# Mutating an antibody Fv against a Prosthecochloris DUF4404 protein

The target was a DUF4404 domain-containing protein from Prosthecochloris.

Target sequence: MIMLKVEIDELERRVDAVHQQLEGLIKQENRPREMNESARQQLDELLFALSEDIQVFQQALGVMQSLLCQER

Starting Fv, numbered sequentially along each chain: VH: QVHLVQSGAEVKKPGASVKVSCKASGYIYAFDKIHWVRQAPGQRLEWMGWIILYIYKTRYSQKFQDRVTITRDTSASTAYMELSSLRSEDTAVYYCALLRNSNYYSFLDIWGQGTMVTVSS VL: DIVMTQSPDSLAVSLGERATINCKSSQNLLDSLLGVNQLAWYQQKPGQPPKLLFYWASIRLSGVPDRFSGSGSGTDFTLTISSLQAEDVAVYYCHQNLKEPLTFGGGTKVEIK

Predicted structure:
Amino acid sequence: MIMLKVEIDELERRVDAVHQQLEGLIKQENRPREMNESARQQLDELLFALSEDIQVFQQALGVMQSLLCQER
Amino acid sequence: QVHLVQSGAEVKKPGASVKVSCKASGYIYAFDKIHWVRQAPGQRLEWMGWIILYIYKTRYSQKFQDRVTITRDTSASTAYMELSSLRSEDTAVYYCALLRNSNYYSFLDIWGQGTMVTVSS
Amino acid sequence: DIVMTQSPDSLAVSLGERATINCKSSQNLLDSLLGVNQLAWYQQKPGQPPKLLFYWASIRLSGVPDRFSGSGSGTDFTLTISSLQAEDVAVYYCHQNLKEPLTFGGGTKVEIK
């Protein structure tokens, strides 16, 4: 129980780190300033798809945390 | 701590358009969504759509998609909702609300103060 | 669209007595991937935006008093206030976010008898 909780907490930190790396990409610090409109739309669709997957991952971790709280 | 501050009340005539702003202060995550939800007097809440400020991605309720345009100004941390061809039935309080990507539940928990839009002759 | 139906439309309850609010959805709200019901409860007082009380049908947000409880699954959900207080006078809404368009119940107005 305590070991599983520690492992879930570590996964949450790793997901947060991935999210932070995506923040730099999305918030224009690393985006090309001049970009074909079609390429920009394609990038935005990929980033959106990725954000939906990350959110599902985060929700699953939240469900696991909720289940672990019931064990005590 | 994140706050949503909306533009002031509006009085419009039928057939006009209204544009309501929603300024976010505090840290906004790259994937956070700004939703628009309206409430006519004494009626239930009605979802209109959402936008992500940092990626130009929008989703509209089918009911409103012909009349609503949701836009953003990322540098101002502001979302906009424009409703056209106004009718008296559009008289409502219009809310913006934030869906936090950092929360593992997907429910709106941060709301703007609301903007009353009155449509009358 | 998933239709959310609340009952009763209004409810008058004496201070300290139990208030029970029902919500029924036209479709099963169980998220098959996550194993949770995508159902929330909101409280709204006059002139204020809605305030989230519960998510996943039964998980209370921090700061929501213990007298509030959420229960139910699938298509039938209940919000209960075990001992009504004066500050609990409000309109209560159920809300689903399993499928777009996101939809809300018609509301239940809770008053002091």

Every effect described here rests on a computed assessment of a predicted interface, so neither structures nor outcomes were measured.

## Heavy-chain Y29M

The first candidate, heavy-chain Y29M in CDR-H1, was predicted to be neutral. The tyrosine had rested against target H19, whereas methionine only grazed target H19, E23 and K27. The aromatic ring therefore seemed dispensable, but the starting Fv remained the working design.

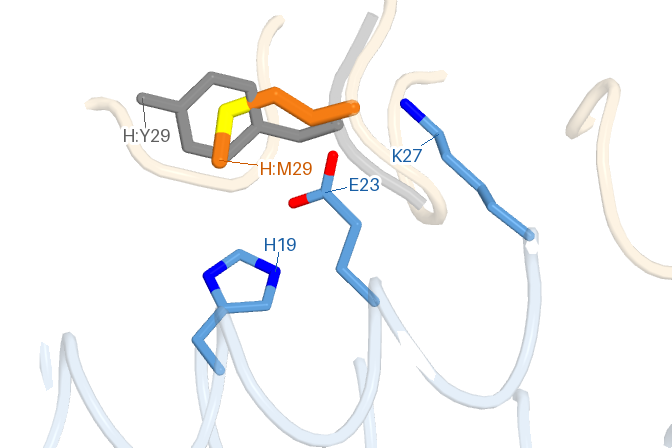
Heavy-chain Y29M beside target H19, E23 and K27, with the old side chain gray, the new one orange and target residues blue. Dashes in these pictures mark polar contacts in a single prediction; the discussion ignores those that don't recur across predictions.

## Heavy-chain N101I

Predicted binding was improved by heavy-chain N101I in CDR-H3. Isoleucine gave up the asparagine's hydrogen bond to target H19, but still lay against that residue and also reached target I54 and Q55. A nonpolar side chain probably suited this partly hydrophobic patch better.

Nearby, heavy-chain Y104 gained a hydrogen bond to target E12 and heavy-chain N103 a backbone hydrogen bond to target Q55, while heavy-chain S106 lost its bond to target Q59. The mutation was carried forward.

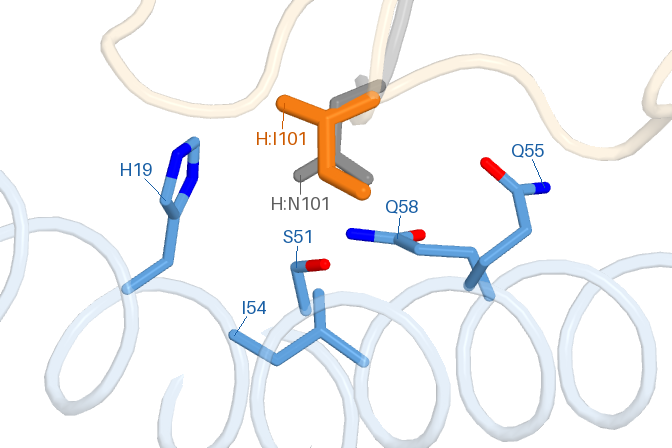
Heavy-chain N101I with target H19, S51, I54, Q55 and Q58.

## Heavy-chain Y29M/F31L

The CDR-H1 pair heavy-chain Y29M/F31L was predicted to be beneficial. Methionine kept the contact with target H19 but not E23. Phenylalanine had spanned target H19, L22, I26, L47, S51 and I54, of which leucine retained only I26 and S51. Meanwhile, heavy-chain I101 reached target S51, and heavy-chain S102 formed a backbone hydrogen bond to target Q58.

The smaller leucine may have let CDR-H3 settle against the target, although F31L was never tested alone. Both mutations entered the working design.

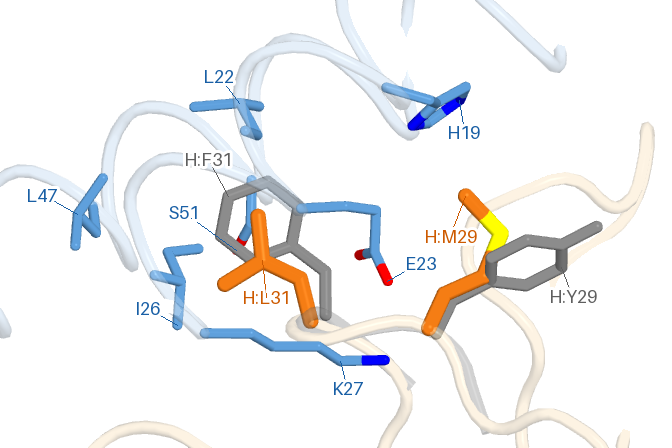
Heavy-chain Y29M/F31L with target H19, L22, E23, I26, K27, L47 and S51.

## Heavy-chain Y27D/L31I

Computed binding went down sharply with heavy-chain Y27D/L31I, both in CDR-H1. The tyrosine's hydrogen bond to target E23 disappeared, and aspartate found no lasting partner. Isoleucine stayed on target S51 but exchanged I26 for Q55. The binding pose shifted, and heavy-chain I101 lost target H19 and S51.

An acid near a target glutamate could have been repelled, or the β-branched isoleucine could have fitted poorly. Neither mutation was kept.

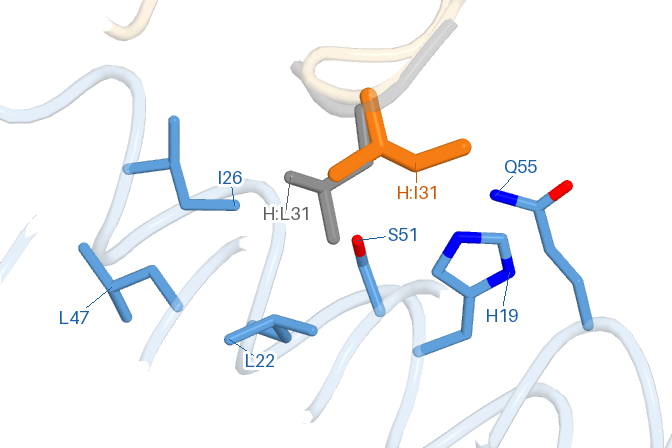
Heavy-chain L31I with target H19, L22, I26, L47, S51 and Q55.

## Heavy-chain Y54A/Y105F

Heavy-chain Y54A/Y105F was predicted to destabilize the complex considerably. In CDR-H2, Y54 had leaned on target K27, while alanine merely brushed target I26 and N30. The backbone hydrogen bond from heavy-chain I28 to target K27 also went. In CDR-H3, position 105 only skimmed target Q55 and Q59 with either ring.

Uncovering the target lysine was the more visible change, though the pairing left the cause unproven. The working design stayed as it was.

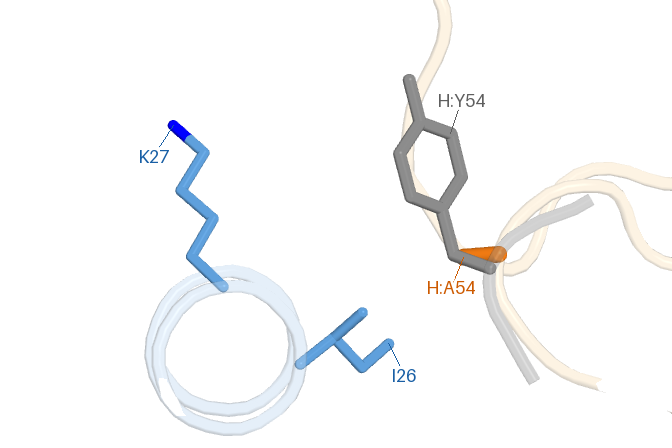
Heavy-chain Y54A with target I26 and K27.

## Heavy-chain Y56S/Y104L

With heavy-chain Y56S/Y104L, predicted binding was essentially unchanged. Position 56 in CDR-H2 bonded to target D44 through the backbone, which serine could do as well as tyrosine. In CDR-H3, L104 lost the hydrogen bond to target E12, kept contact with G62 and added Q58, so new packing may have offset the missing hydroxyl. The candidate was not adopted.

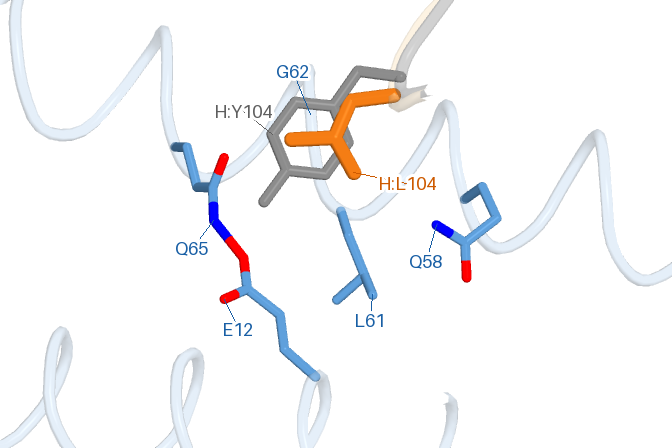
Heavy-chain Y104L with target E12, Q58, L61, G62 and Q65.

## Heavy-chain I52L

Heavy-chain I52L in CDR-H2 was predicted to impair binding. Both isomers sat against target F48, and heavy-chain A30 even gained contact with target E23, so the contacts did not explain the result. Isoleucine's shape may simply have matched the phenyl ring better, and it was retained.

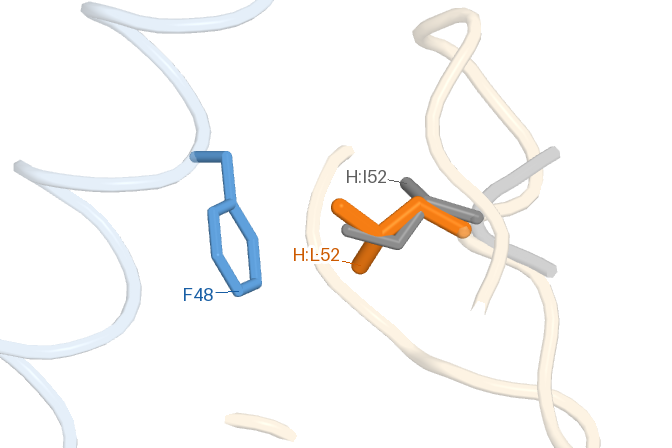
Heavy-chain I52L with target F48.

## Heavy-chain S106V and light-chain V36I

Together, heavy-chain S106V and light-chain V36I were predicted to stabilize the complex. In CDR-H3, valine pressed against target Q55 and Q59, which serine had scarcely reached. In CDR-L1, the longer isoleucine turned a glancing approach to target V63 into firm contact.

Each mutation added a little nonpolar bulk at a loose spot, and even glutamine offers methylene groups for such packing. Either or both could have been responsible, and both joined the working design.

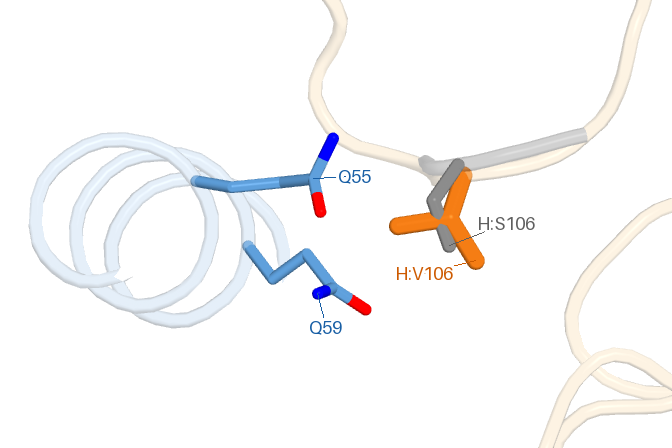
Heavy-chain S106V with target Q55 and Q59.

## Heavy-chain M29Y/V106N

Predicted binding was reduced by heavy-chain M29Y/V106N. In CDR-H1, methionine had by now been touching target H19 and E23, and tyrosine held only E23. In CDR-H3, asparagine kept target Q55 but let go of Q59. Heavy-chain I101 also lost target S51 and I54, and heavy-chain Y104 lost its bond to target E12.

The earlier neutral exchange at position 29 cast suspicion on the polar N106, but that comparison came from a different background. The candidate was set aside.

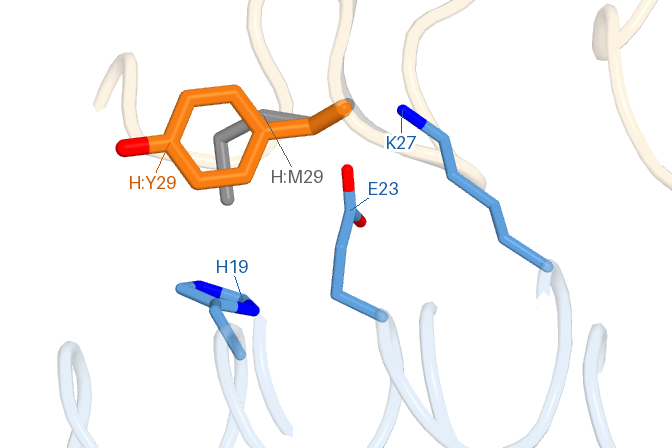
Heavy-chain M29Y with target H19, E23 and K27.

## Heavy-chain K57H and light-chain W56I

Combining heavy-chain K57H with light-chain W56I was predicted to be strongly deleterious. The CDR-H2 lysine had formed a salt bridge with target E45 and lain along F48, while the CDR-L2 tryptophan had covered target Q59, G62 and V63.

The mutant could not be placed reliably on the target, so its contacts were unknown. A shorter, mostly uncharged histidine would be expected to weaken the salt bridge, and isoleucine offers much less surface than an indole. Both original residues stayed.

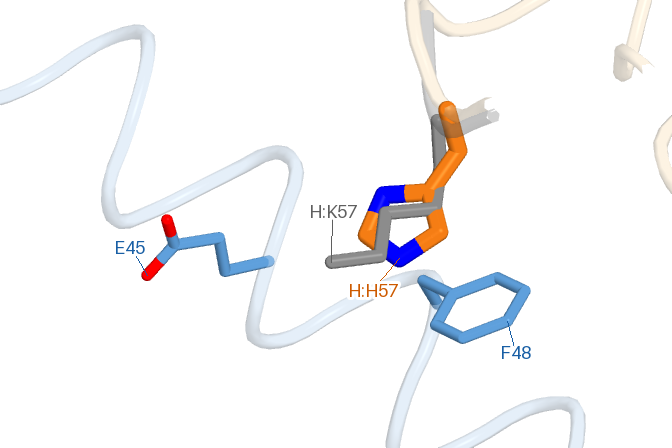
Heavy-chain K57H with target E45 and F48.

## Heavy-chain A30L/Y56F

Heavy-chain A30L/Y56F sent computed binding steeply down. In CDR-H1, alanine had made a backbone hydrogen bond to target E23 while nestling against I26 and K27. Leucine touched target L22 and I26 but lacked that bond. Its heavy-chain neighbours also loosened, with Y27, M29 and L31 losing their interactions with target K27, E23 and I26, respectively. In CDR-H2, F56 no longer made the backbone bond to target D44.

Extra bulk at position 30 plausibly displaced CDR-H1, though Y56F may have contributed. Neither was carried forward.

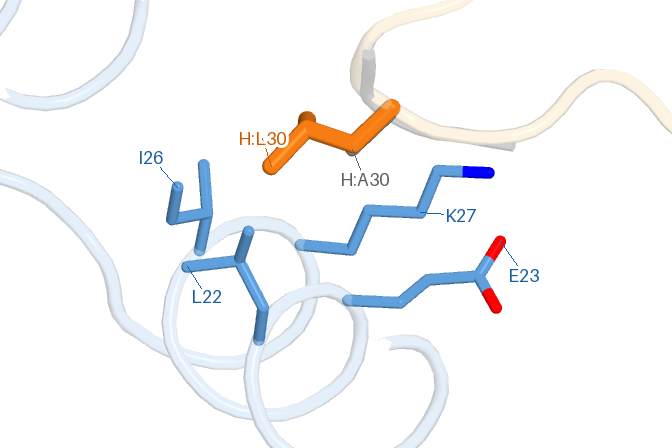
Heavy-chain A30L with target L22, E23, I26 and K27.

## Heavy-chain S102P/Y105P

The CDR-H3 candidate heavy-chain S102P/Y105P was predicted to impair binding severely. The backbone hydrogen bond from S102 to target Q58 vanished, as did the faint contact of Y105 with target Q59, and neither proline engaged the target consistently. Heavy-chain I101 also came away from target H19.

Proline lacks an amide hydrogen and restricts backbone geometry, so the pair probably distorted the loop. The working design was left unaltered.

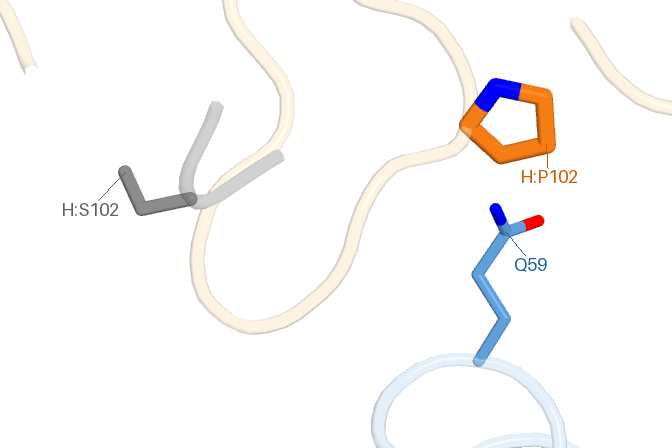
Heavy-chain S102P with target Q59, the previous binder superimposed on the new pose.

## Heavy-chain A30K and light-chain L33Y

Predicted binding was greatly reduced for heavy-chain A30K with light-chain L33Y. The lysine preserved the backbone bond to target E23 and lay against E23 and I26, but lost alanine's contact with K27. Heavy-chain Y27 and I28 both lost their hydrogen bonds to target K27. In CDR-L1, tyrosine made fuller contact with target V56 than leucine had.

A long cationic side chain near a target lysine may have brought both crowding and repulsion. This echoed A30L, although neither mutation was tested alone, and the candidate was dropped.

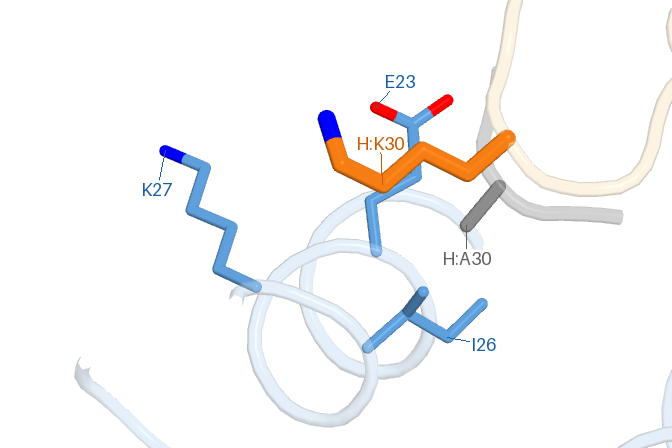
Heavy-chain A30K with target E23, I26 and K27.

## Heavy-chain I28K

Heavy-chain I28K in CDR-H1 was predicted to be deleterious. Its backbone hydrogen bond to target K27 survived, but the adjacent heavy-chain Y27 lost its bonds to target E23 and K27. Isoleucine may have helped hold the loop in shape, or the added charge may have been unwelcome near the target lysine. The working design kept I28.

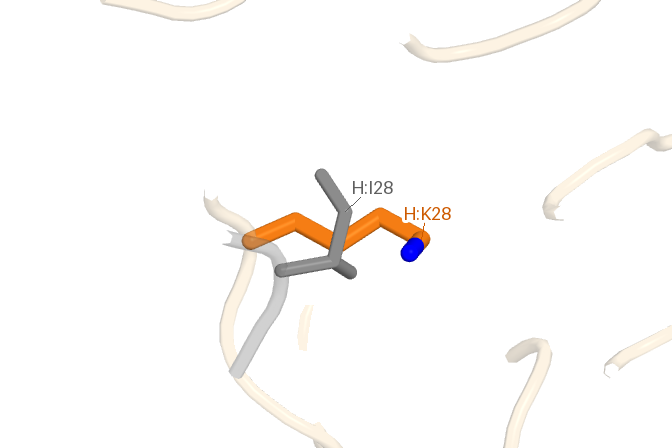
Heavy-chain I28K, with no target residue near enough to be drawn.

## Heavy-chain L31F/I101N

Restoring the starting residues with heavy-chain L31F/I101N was predicted to destabilize the complex markedly. Phenylalanine added target H19 and L22 to leucine's contacts. Asparagine, however, gave up the packing against target H19, S51, I54 and Q55 for a backbone hydrogen bond to Q59. The backbone bonds from heavy-chain A30 to target E23 and from heavy-chain S102 to target Q58 were lost too.

The result agreed with the earlier predicted benefit of N101I, and wider contact at position 31 did not compensate. Heavy-chain L31 and I101 remained.

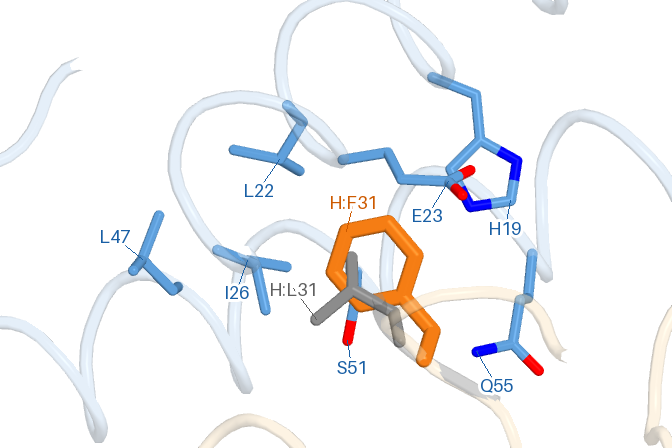
Heavy-chain L31F with target H19, L22, E23, I26, L47, S51 and Q55.

## Light-chain L34V

Light-chain L34V in CDR-L1 left predicted binding about the same. Leucine had rested on target Q59 and A60, whereas valine only skirted target V56, Q59, A60 and V63. Heavy-chain V106 lost target Q55 and light-chain I36 lost target V63, which suggested that this region tolerated some loosening. The mutation was not kept.

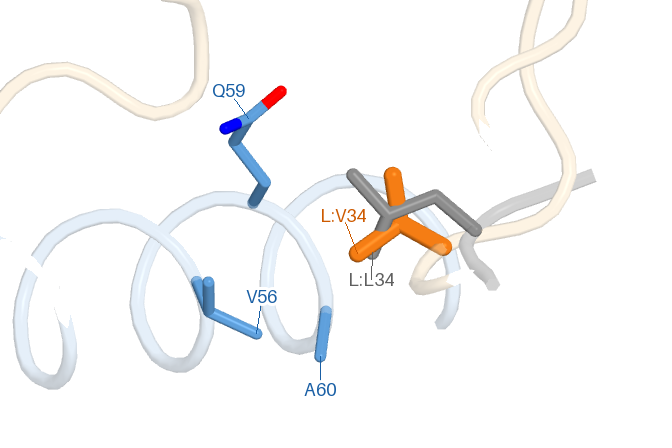
Light-chain L34V with target V56, Q59 and A60.

## Heavy-chain Y29M/F31L/N101I/S106V with light-chain V36I

The best design overall carried heavy-chain Y29M/F31L/N101I/S106V and light-chain V36I. Its predicted binding was greatly improved over the starting Fv, and its interface was modelled with moderate confidence.

Final sequence: VH: QVHLVQSGAEVKKPGASVKVSCKASGYIMALDKIHWVRQAPGQRLEWMGWIILYIYKTRYSQKFQDRVTITRDTSASTAYMELSSLRSEDTAVYYCALLRISNYYVFLDIWGQGTMVTVSS VL: DIVMTQSPDSLAVSLGERATINCKSSQNLLDSLLGINQLAWYQQKPGQPPKLLFYWASIRLSGVPDRFSGSGSGTDFTLTISSLQAEDVAVYYCHQNLKEPLTFGGGTKVEIK

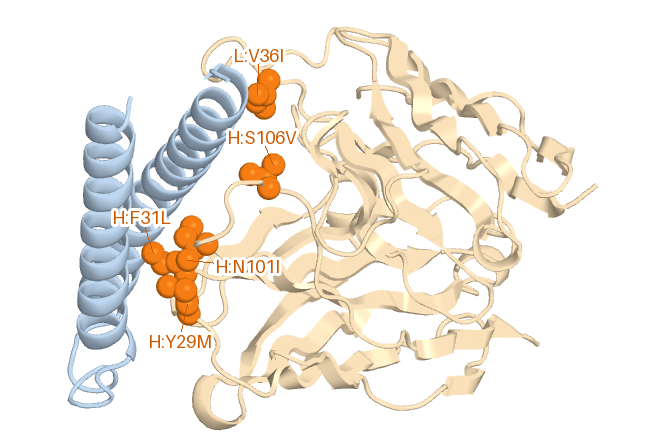
The whole final complex, with the target pale blue, the binder pale orange and side chains that differ from the start as orange spheres.

## What the predictions favored

Along the target's helices, the predictions favored medium-sized aliphatic side chains. The clearest case was heavy-chain I101 against target H19, S51, I54 and Q55. Support from paired mutations extended to heavy-chain L31 against target I26 and S51, heavy-chain V106 against target Q55 and Q59, and light-chain I36 against target V63.

Around target E23, I26 and K27, they favored a closely fitted, hydrogen-bonded CDR-H1, with heavy-chain Y27, a nonpolar I28 and a small A30, backed by the ring of Y54. Target F48 was best left with heavy-chain W50, I52 and K57, the last also pairing its charge with target E45. The broad ring of light-chain W56 covered target Q59, G62 and V63.

Some variation was tolerated at heavy-chain 29, 56 and 104 and at light-chain 34. The changes to avoid, mostly inferred from pairs, were new charges in CDR-H1, bulk at heavy-chain 30, prolines in CDR-H3, asparagine at heavy-chain 101 or 106, and removal of heavy-chain Y54, heavy-chain K57 or light-chain W56. Even leucine for isoleucine at heavy-chain 52 reduced predicted binding, so side-chain shape appeared to matter alongside hydrophobicity.